# Side-chain changes in a nanobody against an Actinomycetes Tat pathway signal sequence domain protein

The target, a Tat pathway signal sequence domain protein from Actinomycetes or possibly one domain of it: MSVSRFVKHTVPVALGGALATIALATAPASAASSGYVYSSGRGAEGWYYYGNGRVYANDIKVDGFGAVTQIFADDGRRLLTSVKDTGAKNGGSWKTPILFEGYHKIRACVYKTGHAPTKCGAMTRWHVD

The starting nanobody, numbered sequentially along its chain: QVQLVESGGGLVQAGDSLRLACAASGITVYNAVIGWFRQAPGKEREYIARIGARSNNAYYADSVKGRYTISRDNAKNTAYLQMNSLKPEDTANYYCAAAYRYYSGGTLIDKTYWGQGTQVTVSS

Predicted structure:
């Protein structure tokens, strides 16, 4: 795995002002990561990680297909960015989009070069701060 | 038409500070998500920082946390990146980017804009 498995967590601290902010410095509580998404058949894995602003695609099956991860606006229709992974399994591929604030949807699919993605998994909704 | 124009790059020594500016036209920086990215020769473009639309919430990549500060001046329609304690590994082309959202004909449109970049070179 070329990226840390980071799950968003929030540490709500209300310990009398500035000391609460010190406790928050130990947690990346503001992470707006999508979690993992998979193509049907789980040949492709995708995610967005807040800490480095990357969207990832990882081809996790040796089956002649690549992986693609797609990010849509909240309507699930307007494709905003995508990233493909076509190489040998070596930690996947990534890019760094600039995304507007608000809810987005992400999914993973498989593809062959020159063809539309197939075996797309369910979309996962997440919030970008 | 939208333009983002970066300025403020140059040659500096390790430990120095620089302030980059991203002057925008055709959009308002208040209504945009503004981000900074960099790309060193032979490397992939790297996210550095962003500041949210209509908010002052700023987010930083781990590689620059504590050394860089993103800000904007809405009156000048300009975003800034303050870079302190510069290291030779900060040498790169630095790009400003914007995500902008608006209605057209009852439909939400998302647009992304990129500047042409400004070179920062940090000598040891």
């Amino acid at each position: 795995m070329s990226v840390s498995r980071f799950v968003k967590h929030t540490v709500p601290v209300a310990l009398g002002g500035a000391l609460a902010t010190i406790a928050l410095a130990t947690a990346p509580a503001s992470a707006a990561s999508s979690g993992y998404v998979y193509s049907s058949g789980r040949g492709a894995e995708g995610w967005y990680y807040y800490g480095n602003g990357r969207v990832y695609a990882n081809d996790i099956k040796v089956d002649g297909f690549g992986a693609v991860t797609q990010i849509f606006a909240d309507d699930g229709r307007r494709l905003l960015t995508s990233v493909k992974d076509t190489g040998a399994k070596n930690g996947g591929s990534w890019k760094t989009p600039i995304l507007f604030e608000g809810y987005h949807k992400i999914r993973a699919c498989v593809y062959k070069t020159g063809h539309a993605p197939t075996k797309c998994g369910a979309m996962t909704r997440w919030h970008v701060d | 038409q939208v333009q983002l124009v970066e300025s403020g790059g140059g040659l500096v020594q390790a430990g120095d500070s620089l302030r980059l500016a991203c002057a925008a036209s055709g959009i308002t920086v208040y209504n945009a998500v503004i981000g900074w990215f960099r790309q060193a020769p032979g490397k992939e473009r790297e996210y550095i920082a962003r500041i949210g639309a209509r908010s002052n919430n700023a987010y930083y990549a781990d590689s620059v946390k504590g050394r860089y500060t993103i800000s904007r001046d809405n009156a000048k329609n300009t975003a800034y990146l303050q870079m302190n304690s510069l290291k030779p590994e900060d040498t790169a082309n630095y790009y400003c980017a914007a995500a902008y959202r608006y209605y057209s004909g009852g439909t939400l449109i998302d647009k992304t804009y990129w500047g042409q970049g400004t070179q920062v070179t940090v000598s040891s």

All structures and binding effects below, however plausible, are computed predictions and have not been measured.

## Step 1: I34->T/G52->R/R101->S

The binder's I34 (CDR1) and G52 (CDR2) graze target I98 and E101, respectively. Its R101 (CDR3), near the like-charged target R78, rests on target F100 and hydrogen-bonds to the E101 backbone. The interface after these changes is predicted to be far less stable. No reliable pose emerges, so the cause is unresolved.

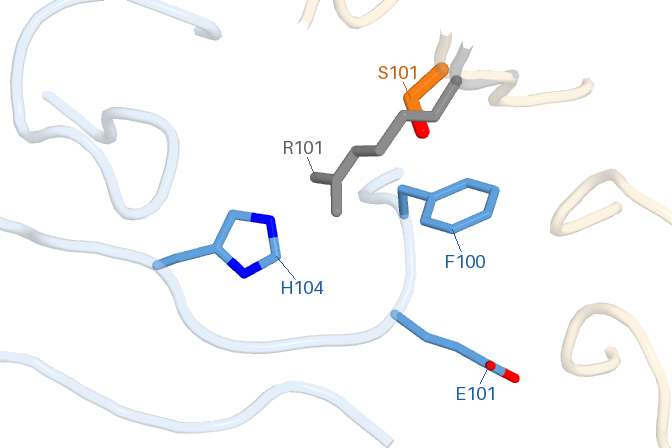
R101->S overlaid on the earlier pose near target F100, E101 and H104, with the old side chain gray, the new one orange and target residues blue. These views use one predicted model apiece and draw its polar contacts as dashes; the text follows the consensus of the predictions, so the two can differ.

## Step 2: V33->G/T112->V

The binder's V33 (CDR1) lies against target I98 and F100, and its T112 (CDR3) against I98. These changes leave a much weaker predicted binder, with no dependable placement. Glycine may strip cover from this hydrophobic patch, though neither change is tested alone.

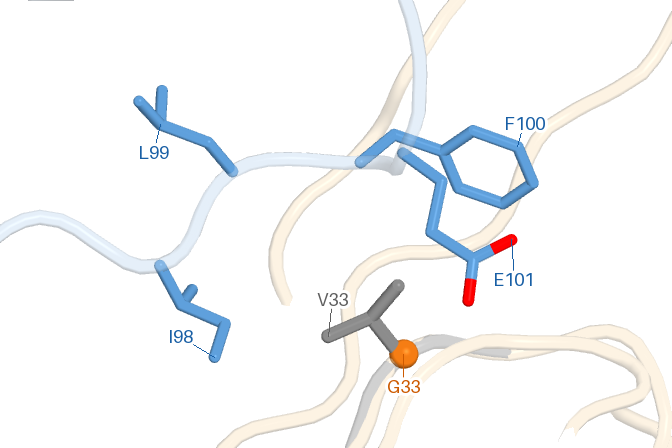
V33->G overlaid on the earlier pose, with target I98 through E101.

## Step 3: Y59->L

The binder's Y59 (CDR2) sits against target Y50 and D129. Due to Y59->L, the modelled interaction is undermined. The pose is uncertain, but leucine may be a poor substitute for the broad aromatic ring.

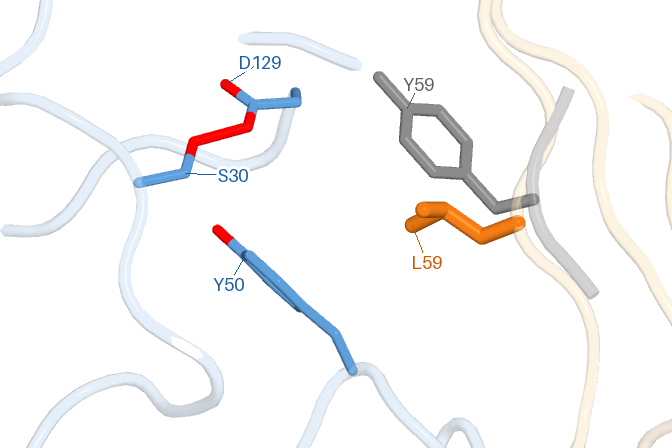
Y59->L with target S30, Y50 and D129.

## Step 4: G52->N

The binder's G52 has no side chain to offer the neighbouring target E101. The computed verdict on G52->N is improved binding, and this becomes the running best.

The asparagine hydrogen-bonds to E101 and the backbone of target D129, which binder R50 now also bonds to. Binder A53 loses its backbone bond to E101, and binder A97 and A99 lose contact with target I98 and L99, respectively. A neutral amide that bridges polar groups at this acidic site probably outweighs those losses.

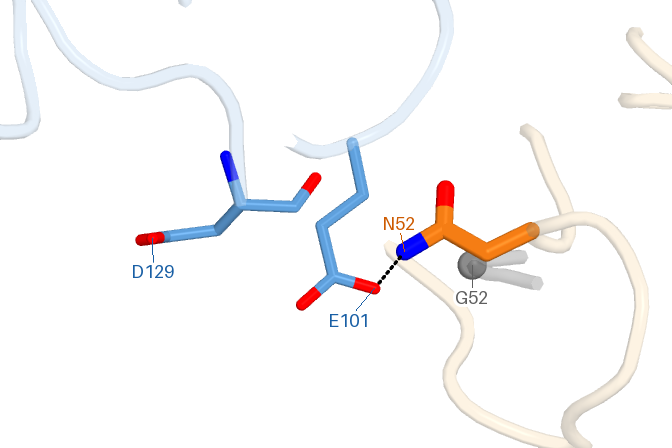
G52->N with target E101 and D129.

## Step 5: G35->H/Y59->R/Y100->K

The binder's G35 (CDR1) and Y100 (CDR3) only brush target I98 and F100, respectively, while its Y59 meets target Y50 and D129. The predicted interface is far less stable than that of the running best.

H35 reaches I98, R59 adds a salt bridge with D129, and K100 stays marginal. However, binder V33 and A99 lose I98, and binder A53 loses F100. Disturbed hydrophobic packing may cost more than the charge pair supplies.

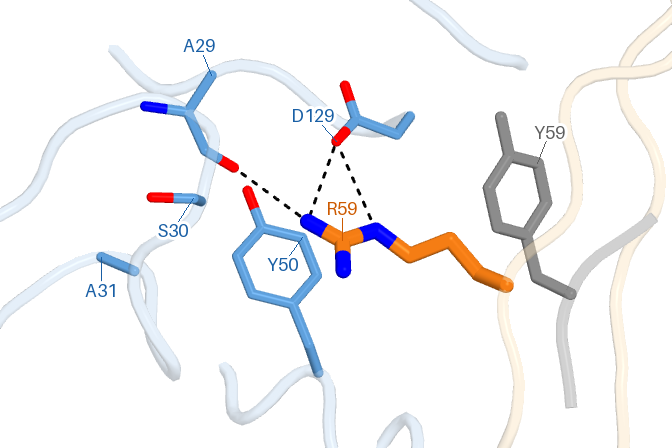
Y59->R with target A29, S30, A31, Y50 and D129.

## Step 6: N31->D/Y100->R/R101->P

The binder's N31 (CDR1) and Y100 skim target F100, while its R101 leans on that ring near target R78. The changes leave a binder expected to be much weaker, and its position cannot be established. Proline could distort CDR3, but its effect is inseparable from the others.

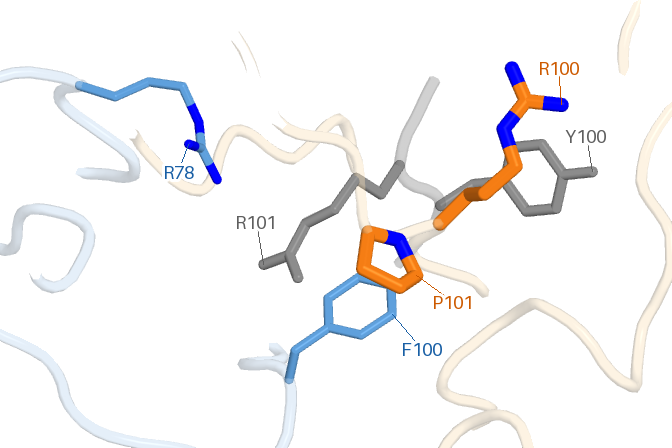
R101->P/Y100->R overlaid on the earlier pose, with target R78 and F100.

## Step 7: N52->D/A53->N/Y100->F

The binder's N52 bonds to target E101 and the D129 backbone, its A53 (CDR2) touches target F100, and its Y100 hardly does. Due to these changes, the predicted interaction is severely undermined. There is no trustworthy pose, although aspartate would lack the amide's hydrogen-bond donors and could repel both acidic partners.

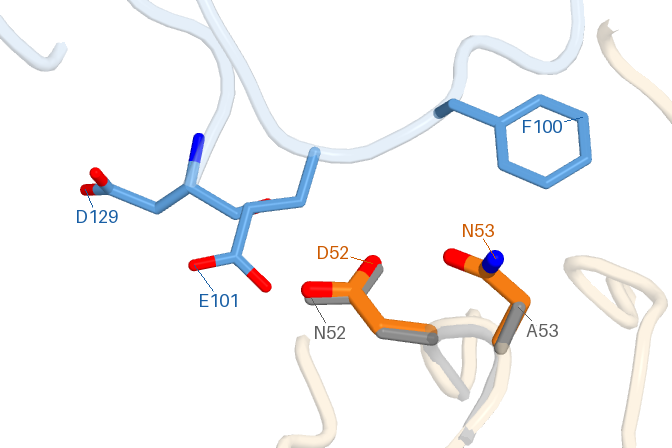
N52->D/A53->N overlaid on the earlier pose, with target F100, E101 and D129.

## Step 8: V33->D/R50->K/N52->D

The binder's V33 covers target I98 and F100. Its R50 (CDR2) and N52 bond to the target D129 backbone, and N52 also to E101. The computed verdict is greatly reduced binding, again without a reliable pose. Negative charge beside a hydrophobic patch and among acidic residues is a plausible cause.

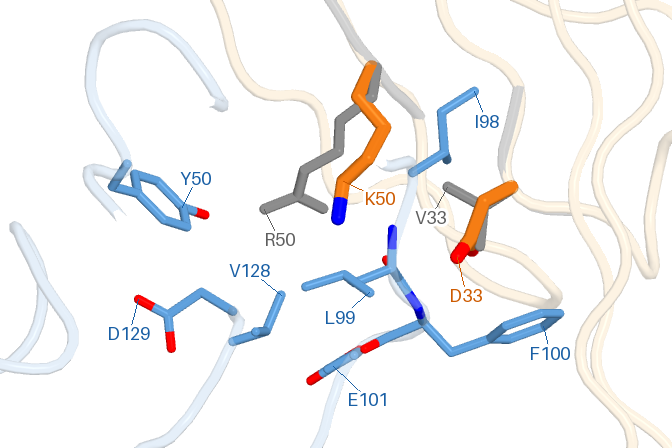
V33->D/R50->K overlaid on the earlier pose, with target residues including I98, F100 and D129.

## Step 9: R50->I/N52->R/L108->Y

The binder's R50 and N52 make the bonds just described, and its L108 (CDR3) lies along target R78. The modelled interface after these changes is far less stable.

I50 makes no lasting contact. R52 bonds to the backbones of target L99 and D129 but merely rests against E101, and Y108 forms a backbone hydrogen bond to R78. Losing the original R50 and N52 arrangement may contribute, though no change is isolated.

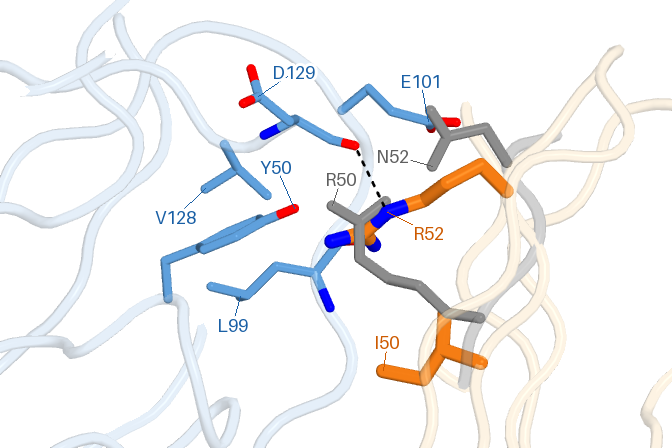
N52->R/R50->I with target Y50, L99, E101, V128 and D129.

## Step 10: Y59->I

The binder's Y59 contacts target Y50 and D129. Y59->I leaves a far weaker predicted binder. Isoleucine reaches both partners, but binder R50 shifts its bond from the D129 backbone to that of target L99. The ring may fit here, and support its neighbours, better than a branched aliphatic side chain.

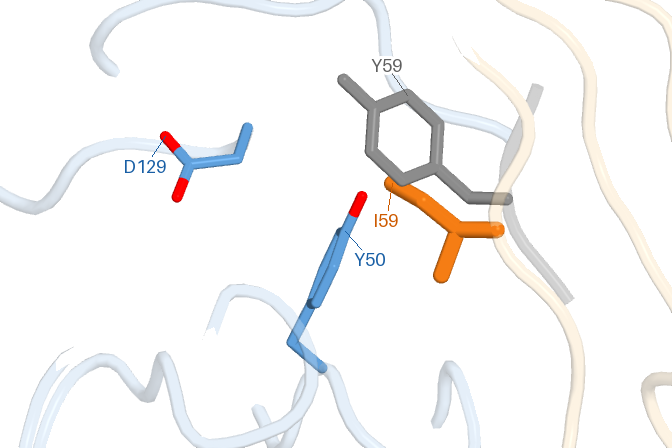
Y59->I with target Y50 and D129.

## Step 11: Y30->S/L108->D

The binder's Y30 (CDR1) has no consistent target contact, and its L108 rests on target R78. Due to these changes, the modelled interaction is reinforced, giving a new running best.

S30 stays out of contact, while D108 makes a backbone hydrogen bond to R78, and binder R101 is no longer close to that positive charge. Binder A53 regains its bond to target E101 as binder N52 loses its own. Reduced repulsion could help, but S30 may also act indirectly.

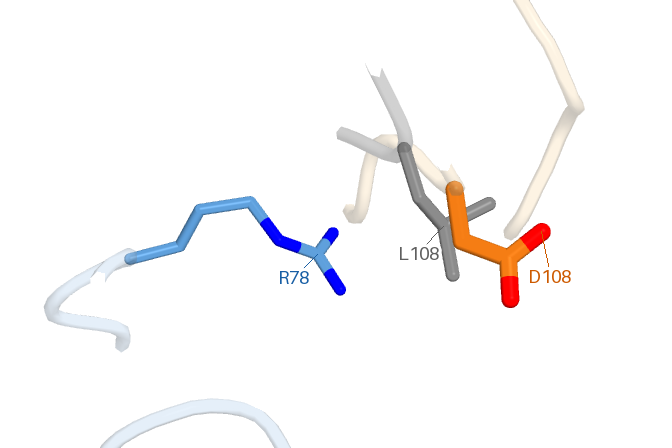
L108->D with target R78.

## Step 12: Y59->R/A99->I/D110->L

The binder's Y59 now touches only target D129. In CDR3, its A99 meets target I98, L99 and F100, and its D110 forms a salt bridge with target R78 and touches L80. The predicted verdict is reduced binding.

R59 pairs with D129, I99 misses target L99, and L110 turns to F100. Binder D108 takes over the R78 salt bridge, while binder E44 loses target W94 and binder R50 loses its D129 bond. The new charge pairs apparently fail to compensate.

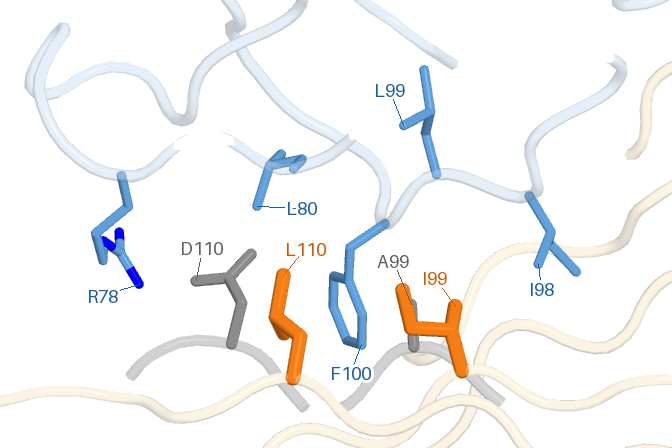
A99->I/D110->L with target R78, L80, I98, L99 and F100.

## Step 13: R101->W/T112->M

The binder's R101 lies on target F100, and its T112 on target I98. The interface after these changes is predicted to be much less stable. W101 keeps F100 and M112 extends to target L80 and P97, while binder D62 loses a backbone bond with target G51. The contacts do not readily explain so large a decline.

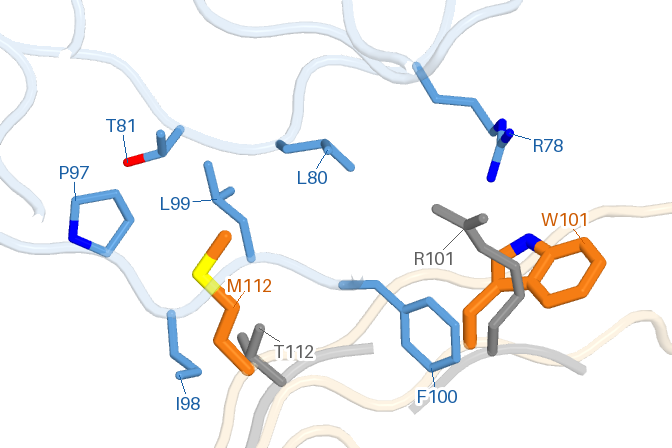
T112->M/R101->W with target residues including L80, P97, I98 and F100.

## Step 14: N56->G/A99->L/D108->L

The binder's N56 (CDR2) has no stable contact, its A99 faces target I98 through F100, and its D108 bonds through the backbone to target R78. The changes leave a stronger predicted binder, which becomes the running best.

G56 stays out of contact, binder L99 keeps alanine's partners, and L108 again rests on R78. Binder N52 and S55 gain bonds to target E101, while binder A53 loses its own. Leucine at 99 may fill the hydrophobic patch better, and glycine may let CDR2 adjust, but neither is isolated. Evidently, the aspartate at 108 is dispensable here.

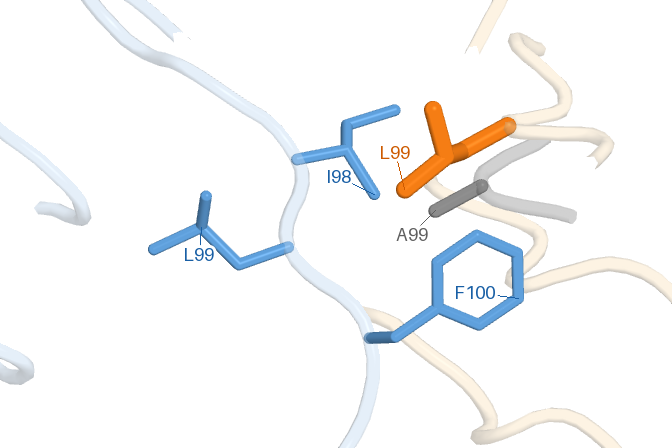
A99->L with target I98, L99 and F100.

## Step 15: Y59->L

In the running best, the binder's Y59 contacts target D129. Due to Y59->L, the computed interaction is undermined. Leucine touches target N52 instead, and binder K65 bonds to the target G51 backbone. Binder Y47 loses target N52 and G53, and binder E44 loses target W94, suggesting that the ring helps seat the adjoining framework.

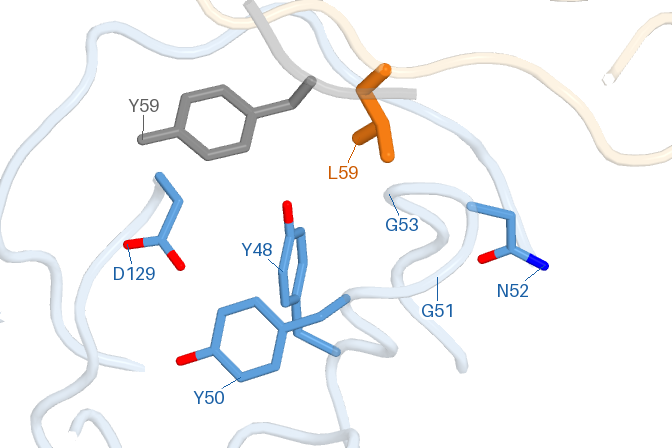
Y59->L with target residues including Y50, N52, G53 and D129.

## What the target asks of a binder

The best design comes from step 14. It carries Y30->S/G52->N/N56->G/A99->L, has a confidently modelled interface, and is predicted to bind far better than the start.

Its sequence: QVQLVESGGGLVQAGDSLRLACAASGITVSNAVIGWFRQAPGKEREYIARINARSGNAYYADSVKGRYTISRDNAKNTAYLQMNSLKPEDTANYYCAALYRYYSGGTLIDKTYWGQGTQVTVSS

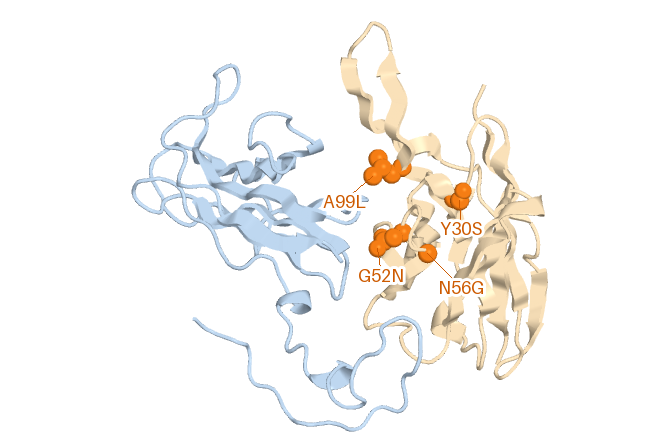
The final complex, with the target pale blue, the binder pale orange and side chains that differ from the start as orange spheres.

The predictions favor small to medium nonpolar side chains over target I98, L99 and F100, supplied by binder V33, A53 and L99 and supported by framework F37. At target E101 and D129 they favor hydrogen-bond donors: binder R50, S55 and especially N52, the only gain traced to a single change. Tyrosine is preferred at binder position 59, where leucine and isoleucine each lower predicted binding.

Binder D110 pairs with target R78, while position 108 accommodates leucine or aspartate. In the framework, binder E44 meets target W94, and Y47 and D62 engage the target stretch from Y49 to G53.

On the weaker evidence of combined changes, the predictions disfavor glycine or aspartate at binder position 33, aspartate or arginine at 52, arginine at 59, and replacing R50, R101 or T112. Extra bulk or a new salt bridge does not by itself ensure better predicted binding.